Nanobody variants against an AraC family transcriptional regulator from Bacteroidales

The surface covered by the starting nanobody ran from the extended N-terminal segment of the target, an AraC family transcriptional regulator from Bacteroidales, to a helical face bearing hydrophobic and basic side chains. The binder's framework and part of CDR2 lay along the N-terminal segment, while CDR1 and the tip of CDR2 met the helices. All structures and binding outcomes described here were computed, not measured.

Target sequence: MASFRKGTHINPKEITITSLDEKLIQKALECIEKNMDNTEYNVEALSADMGLERSSLYRKMQAIAGQTPTEFMRSIRLKRAARLLESGQYSVQEISWMVGFNTPRYFSSYFKEMFGMTPSAYAARNRKQA

Starting nanobody: QVQLQESGGGLVAAGGSLRLSCAASGNVLIINDMGWYRQAPGKERELVASINPPGETAYADSVKGRFTISRDNAKNTVYLAMASLKPEDTAVYYCAAGLSRFPLTGGRGGDHAAYWGQGTQVTVSS

Structure prediction before any mutation:
């Protein structure tokens, strides 16, 4: 059980997402979802779709979400994969392609990093909980 | 847009238990960490418990051993089981969701909640 270090007391107004920041994040999500299965869709493509220079996208995404655009895009793909795994309709290999990974091994590694278990284990755990 | 809806608050005698729930809806794929804050009358809002996508948890020292945070990813719901409640636990409890890690779990950059629920009152009578 981990303990808090600092910053446990906050003013909600200082930390609530602004409407402009929310619109930027929503647009990024839309662009990523439209291109979810495209393995060639990268940060350069995302920045172009958002009408931002690459440097601006990096700075804004880091400030708003604490992630690089690459990390953000990967996290969205992995979270979509988790939802697909929960459905029980697709194999791990099919899901890796559906969320834009070239190789299932690379997909499984990142998925485990984010969710603490392999895609197969995740699917099995959710079936037992159903 | 992400919406958070809390439930499960109420009046309880000291030593009692409550279970809070928070259901997330909308663009939930952007959410990383989820957690519970509380604000007692005349005090600043404080982070009570957090949980990240792998299921790692962190707690304020004042609630360790008494509170347990958990989540159900399929329902996009986070829970706070509160046991051995004390009058000093009396507060409005807010569900929060972040686009990055909360400070509680060792996150970096953007370490604050982006979305808040409306809050649910917990009152512990002596």
């Amino acid at each position: 059980m981990a303990s808090f270090r600092k910053g446990t007391h906050i003013n909600p107004k200082e930390i609530t997402i602004t409407s402009l920041d929310e619109k930027l994040i929503q647009k990024a999500l839309e662009c990523i979802e439209k291109n979810m299965d495209n393995t060639e869709y990268n940060v350069e493509a995302l920045s172009a779709d958002m009408g931002l220079e690459r440097s601006s996208l990096y700075r804004k995404m880091q400030a708003i979400a604490g992630q690089t655009p690459t990390e953000f895009m990967r996290s969205i793909r992995l979270k979509r994969a988790a939802r697909l795994l929960e459905s029980g309709q697709y194999s791990v290999q099919e899901i890796s392609w559906m969320v834009g990974f070239n190789t299932p091994r690379y997909f499984s590694s990142y998925f485990k990093e984010m969710f603490g278990m392999t895609p197969s284990a995740y699917a099995a755990r959710n079936r037992k909980q159903a | 847009q992400v919406q958070l809806q809390e439930s499960g608050g109420g009046l309880v005698a000291a030593g009692g238990s409550l279970r809070l729930s928070c259901a997330a809806s909308g663009n939930v794929l952007i959410i990383n960490d989820m957690g519970w804050y509380r604000q007692a009358p005349g005090k600043e809002r404080e982070l009570v418990a957090s949980i990240n996508p792998p299921g790692e948890t962190a707690y304020a020292d004042s609630v360790k051993g008494r509170f347990t945070i958990s989540r159900d990813n399929a329902k996009n719901t986070v829970y706070l089981a509160m046991a051995s409640l004390k009058p000093e636990d009396t507060a409005v409890y807010y569900c929060a969701a972040g686009l990055s890690r909360f400070p509680l779990t060792g996150g970096r950059g953007g370490d604050h909640a982006a979305y808040w629920g409306q809050g649910t009152q917990v009152t512990v009578s002596s």

Residues are numbered sequentially along each chain, not by an antibody scheme. All mutations were in the binder, and each variant was built on the running best, initially the starting nanobody.

1. With Leu29Gln and Ser100Met, the complex was predicted to form less readily. In CDR1, binder Leu29 had rested against target Ile76, Lys79 and Arg83. Gln29 kept the backbone hydrogen bond to Lys79 but packed against target Leu29 and Ile76, while Met100 in CDR3 reached target Gln67. The binder shifted, and its Ile31 lost a backbone hydrogen bond to Lys79. A polar amide may suit this site less well than leucine, although neither mutation was tested alone. Both were dropped.

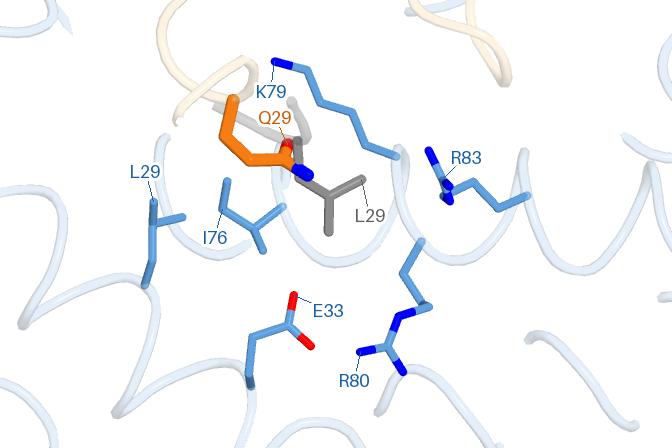
Leu29Gln, with the old side chain in gray, the new one in orange, and target residues including Leu29, Ile76, Lys79 and Arg83 in blue. The close-ups each come from a single predicted structure, whose polar contacts are dashed; the text goes by what most predictions agree on, which may be fewer bonds.

2. Per the model, Leu29His, Ile31His and Leu99Gln together probably impaired recognition severely. Binder Leu29 and Ile31 had both hydrogen-bonded to target Lys79, and Leu99 in CDR3 had touched target Ala65. The variant could not be placed reliably, so its contacts are unknown. Making three aliphatic side chains more polar may have removed too much hydrophobic surface.

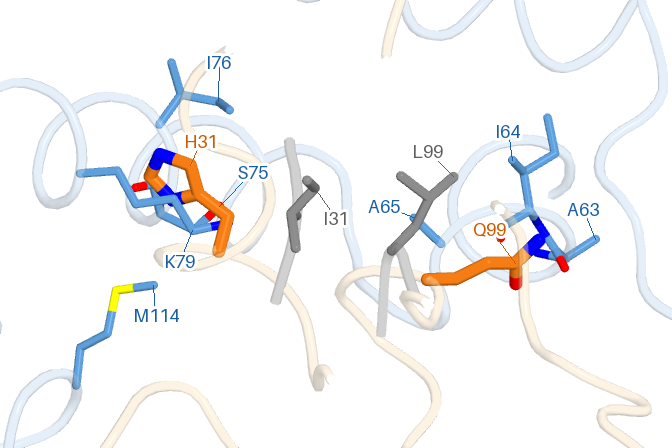
Leu99Gln and Ile31His, overlaid on the earlier design's pose, with target residues including Ile64, Ala65, Ile76 and Lys79.

3. Carrying Ile30Val, the binder was predicted to bind more readily. This CDR1 residue, now one carbon smaller, kept its contacts with target Ile25 and Leu29 and added Phe72, suggesting that valine settled more easily into the hydrophobic patch. The variant became the running best.

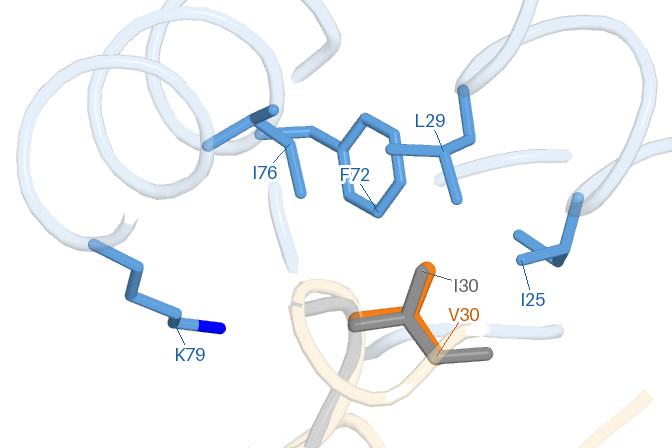
Ile30Val with target Ile25, Leu29, Phe72, Ile76 and Lys79.

4. The modelled interaction of the Ser50Thr and Pro53Leu variant gained strength over the running best. In CDR2, Pro53 had contacted target Met114, whereas Leu53 covered both Met114 and Phe115. Binder residue 50 only grazed target Phe4 in either form, and Val30 lost its contact with target Leu29. Broader nonpolar packing by leucine is a plausible cause, though the mutations were not separated. Both were carried forward.

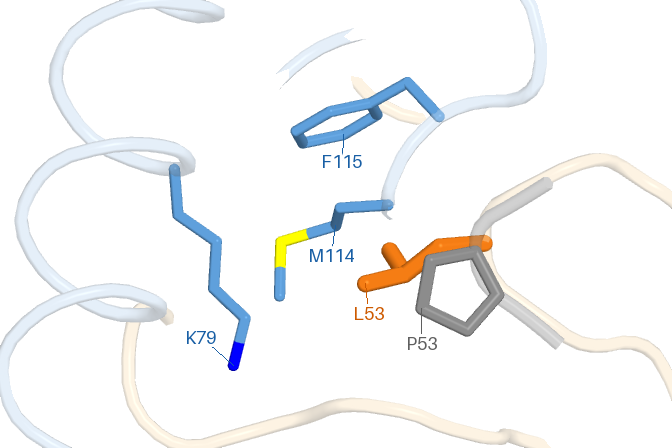
Pro53Leu with target Lys79, Met114 and Phe115.

5. Taken together, Ile31Tyr, Leu53Thr and Leu99His appeared in the prediction to disfavor binding strongly. Tyr31 packed broadly on the helices and hydrogen-bonded to target Glu33 and Arg80, but the binder moved. Thr53 left target Met114 and Phe115 for Lys79 and Arg83. His99 only brushed target Ile64 and Ala65, where leucine had packed against Ile25 and Ala65 and made a backbone hydrogen bond to Gln67. The new contacts apparently did not compensate for the lost hydrophobic ones.

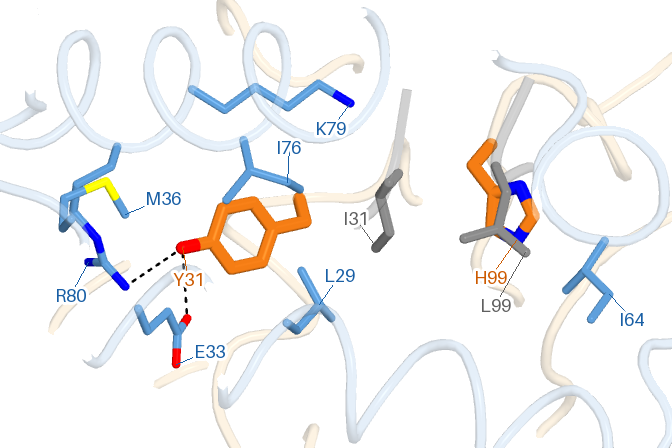
Ile31Tyr and Leu99His with target residues including Glu33, Ile64, Lys79 and Arg80.

6. When the binder took on Asn32His, its predicted engagement with the target was impaired. This CDR1 position still hydrogen-bonded to target Lys79, but the binder shifted, and framework Arg45 and Leu47 lost their backbone pairing with target Ile10 and Thr8. The bulkier ring may have preserved the local bond at the expense of distant ones.

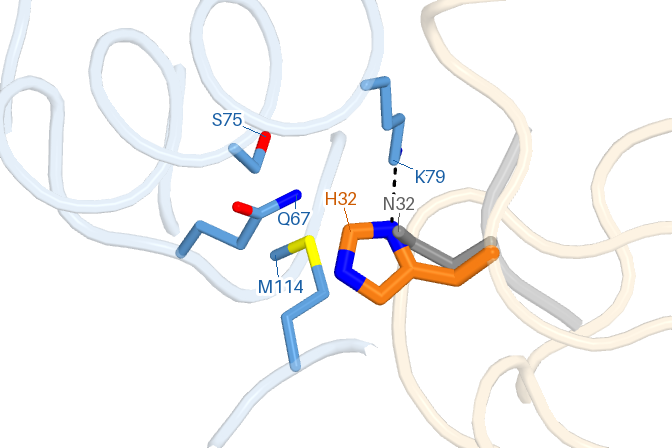
Asn32His with target Gln67, Ser75, Lys79 and Met114.

7. With Ile31Val and Tyr115Trp, the complex was expected to form far less readily. Binder Ile31 had made a backbone hydrogen bond to target Lys79, and Tyr115 in CDR3 had lain against target Ile17 and Glu22. The larger indole may have fitted poorly there, but no dependable structure emerged to show which mutation mattered.

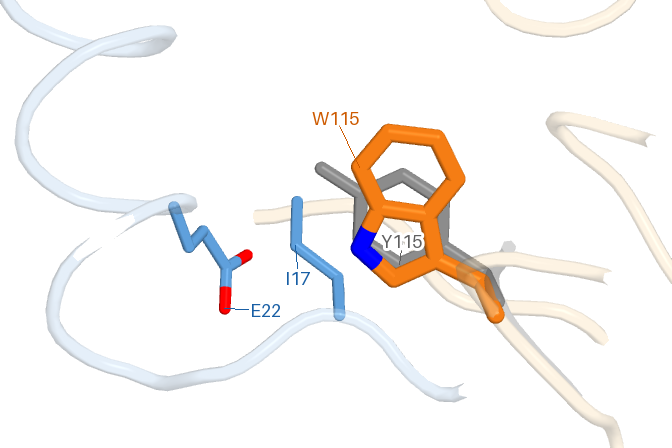
Tyr115Trp, overlaid on the earlier design's pose, with target Ile17 and Glu22.

8. According to the model, Ile31Asp, Ala58Trp and Arg108Asn probably weakened recognition greatly. Binder Ile31 had bonded to target Lys79, Ala58 in CDR2 had sat against target Phe4, and Arg108 in CDR3 had lacked a stable partner. The variant's position was uncertain, leaving the new charge at 31 and the added bulk at 58 as possible causes only.

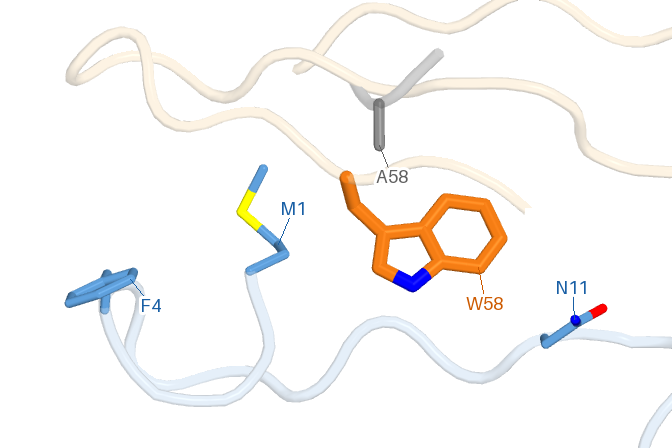
Ala58Trp with target Met1, Phe4 and Asn11.

9. Bearing Leu29Lys, Asn32Phe and Leu104Tyr, the binder was predicted to bind much less readily, and no reliable binding mode was found. Binder Leu29 had packed against target Ile76, Lys79 and Arg80, where lysine could meet charge repulsion. A phenylalanine side chain could not reproduce the hydrogen bond from Asn32 to target Lys79. Leu104 in CDR3 had held no consistent contact in the running best.

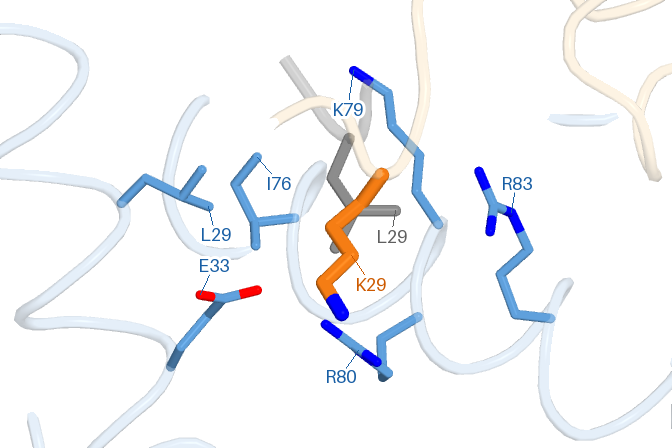
Leu29Lys, overlaid on the earlier design's pose, with target residues including Ile76, Lys79, Arg80 and Arg83.

10. The computed interaction of the Asn27Phe and Tyr59Val variant lost much strength against the running best. Asn27 in CDR1 had rested on target Leu29, and Tyr59 in CDR2 had only skimmed target Phe4. The variant had no trustworthy placement, and the earlier contacts did not explain so large a loss.

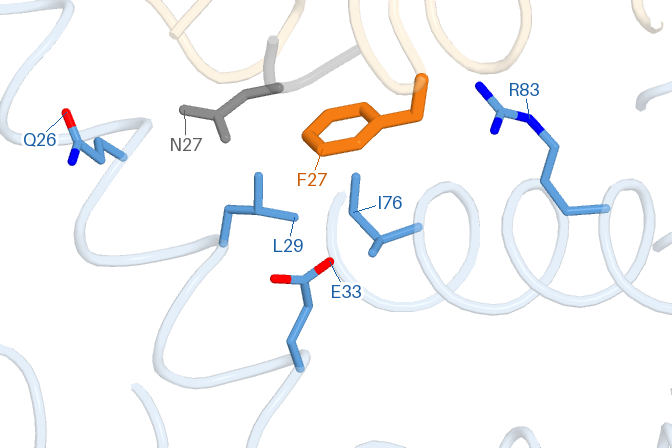
Asn27Phe, overlaid on the earlier design's pose, with target residues including Gln26, Leu29 and Glu33.

11. Taken on its own, Gly106Arg appeared to disfavor modelled binding strongly. Neither residue at this CDR3 position contacted the target steadily. Nevertheless, the binder moved, and framework Tyr37 and Arg45 lost interactions with target Ile10, as did Glu46 with target His9. Glycine may permit a loop shape that arginine cannot easily adopt.

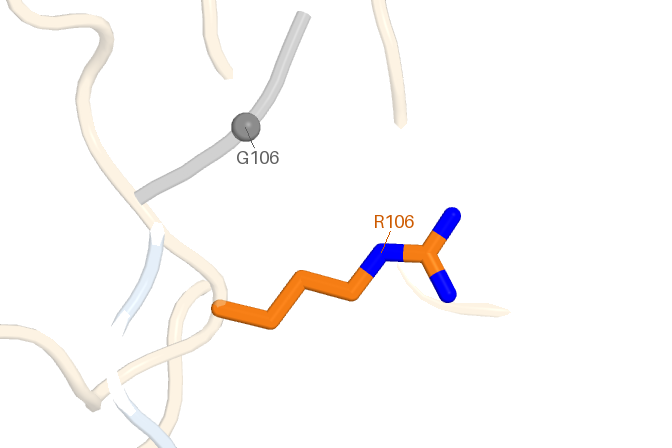
Gly106Arg, with the old binder overlaid on the new pose and no target residue near enough to draw.

12. Once the binder took on His112Ile, its engagement was predicted to be impaired. His112 in CDR3 had lain against target Gly66, whereas isoleucine met target Pro12. The binder gained contacts with target Ser3 and Phe4, but its Leu47 and Leu99 lost backbone hydrogen bonds to target Thr8 and Gln67, respectively. The exchange may have loosened the hold of CDR3 near Gly66.

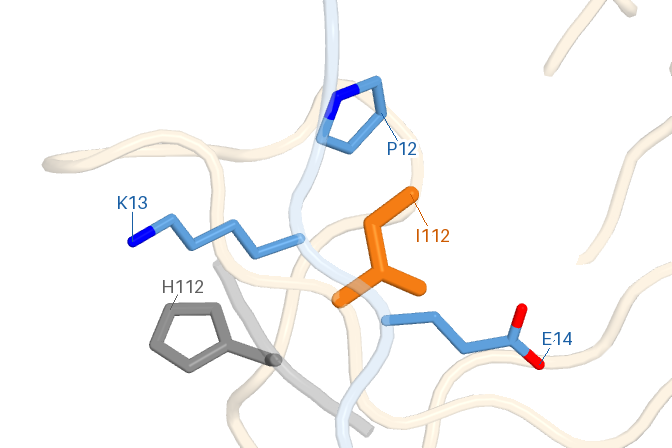
His112Ile, with the old binder overlaid on the new pose, beside target Pro12, Lys13 and Glu14.

13. With Arg101Ile, the modelled complex formed less readily. This CDR3 position had no lasting target contact before or after. Elsewhere, binder Leu29 lost target Arg80 and Leu99 lost its bond to target Gln67, while CDR1 and CDR2 gained other packing. These mixed changes offered no clear explanation.

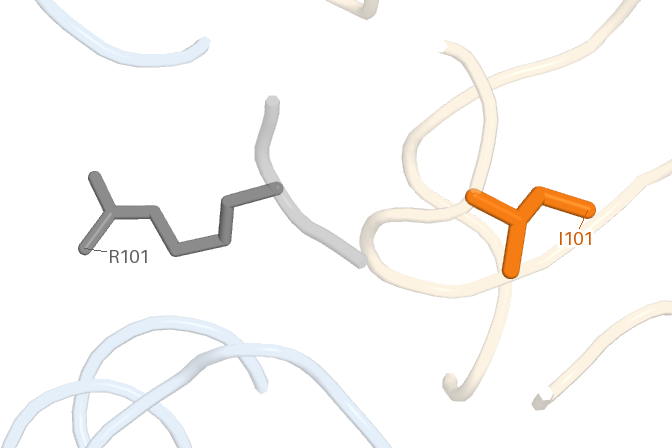
Arg101Ile, with the old binder overlaid on the new pose and no target residue near enough to draw.

14. Per the model, Thr105His and Arg108Trp probably left recognition about the same. In CDR3, His105 only grazed the target's N-terminal strand, as threonine had, while Trp108 reached target Ile15, where arginine had made no steady contact. The added packing brought no evident net benefit, and neither mutation was kept.

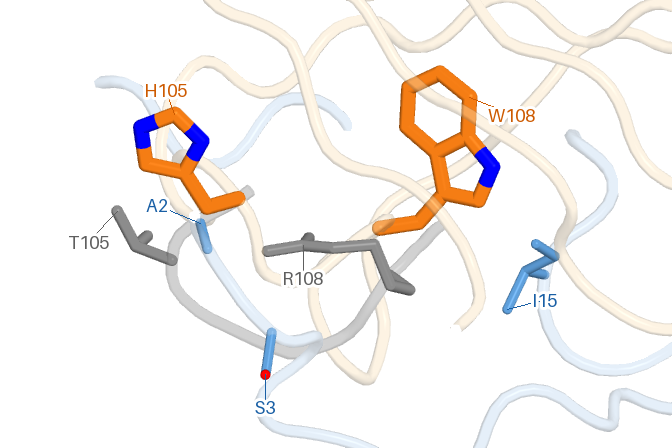
Thr105His and Arg108Trp, with the old binder overlaid on the new pose, beside target Ala2, Ser3 and Ile15.

15. Carrying Pro54Ala, Asp111Gly and Ala114Asn, the binder was predicted to bind more readily. Ala54 in CDR2 stayed against target Phe115. In CDR3, Asn114 retained backbone pairing with target Ile15 and Ile17, and Gly111 gave up faint contacts with target Ile15 and Ala63. The gains lay elsewhere, as binder Val30, Leu53 and Ala58 picked up target Leu29, Lys79 and Ala2, respectively. Greater loop flexibility may have improved the fit, but no single mutation could be credited. All three were kept.

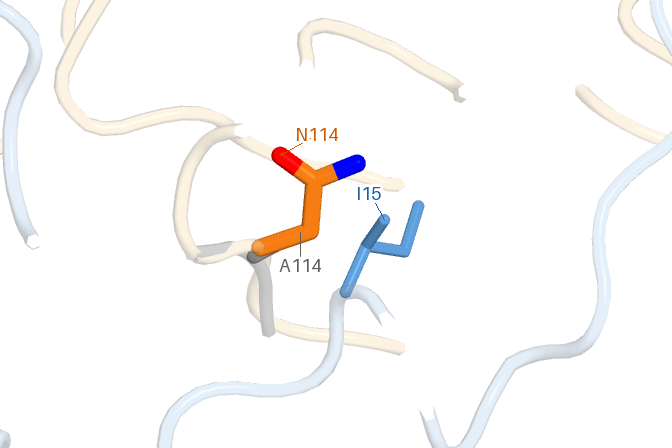
Ala114Asn with target Ile15.

The best design overall was variant 15, which combined Ile30Val, Ser50Thr, Pro53Leu, Pro54Ala, Asp111Gly and Ala114Asn. It was predicted to bind far better than the starting nanobody, with a confidently modelled interface.

Final nanobody: QVQLQESGGGLVAAGGSLRLSCAASGNVLVINDMGWYRQAPGKERELVATINLAGETAYADSVKGRFTISRDNAKNTVYLAMASLKPEDTAVYYCAAGLSRFPLTGGRGGGHANYWGQGTQVTVSS

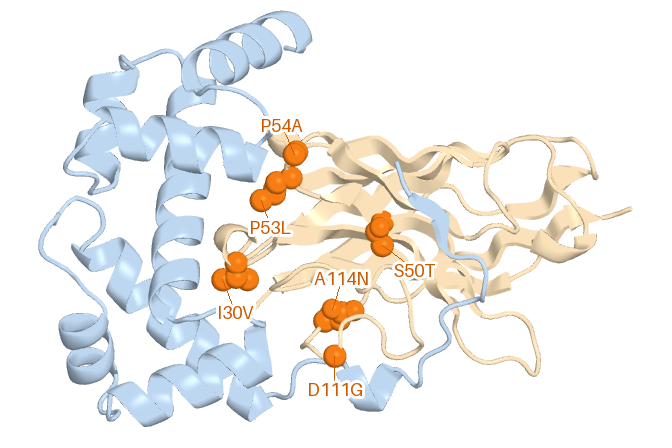
The final complex, with the target in pale blue, the binder in pale orange and the side chains that differ from the start as orange spheres.

On the target's helices, the predictions favored aliphatic binder side chains: Leu29 against target Ile76, Lys79 and Arg80; a compact Val30 against target Ile25 and Leu29; Leu53 and Ala54 over the target's Met114 and Phe115 patch; and Leu99 against target Ile25, Ile64 and Ala65. They also favored keeping binder Ile31 and the small, polar Asn32, both hydrogen-bonded to target Lys79, and His112 beside target Gly66. Along the target's N-terminal region, the interface rested on backbone pairing by binder residues 45, 47, 59 and 114, supported by the aromatic Tyr37, Tyr115 and Trp116.

The predictions disfavored polar or charged replacements at binder positions 29 and 99 and every replacement tried at 31, although these always came with other mutations. Histidine at 32, isoleucine at 101 or 112, and especially arginine at 106 were each disfavored alone, so even CDR3 residues without a steady target contact should not be assumed free to change.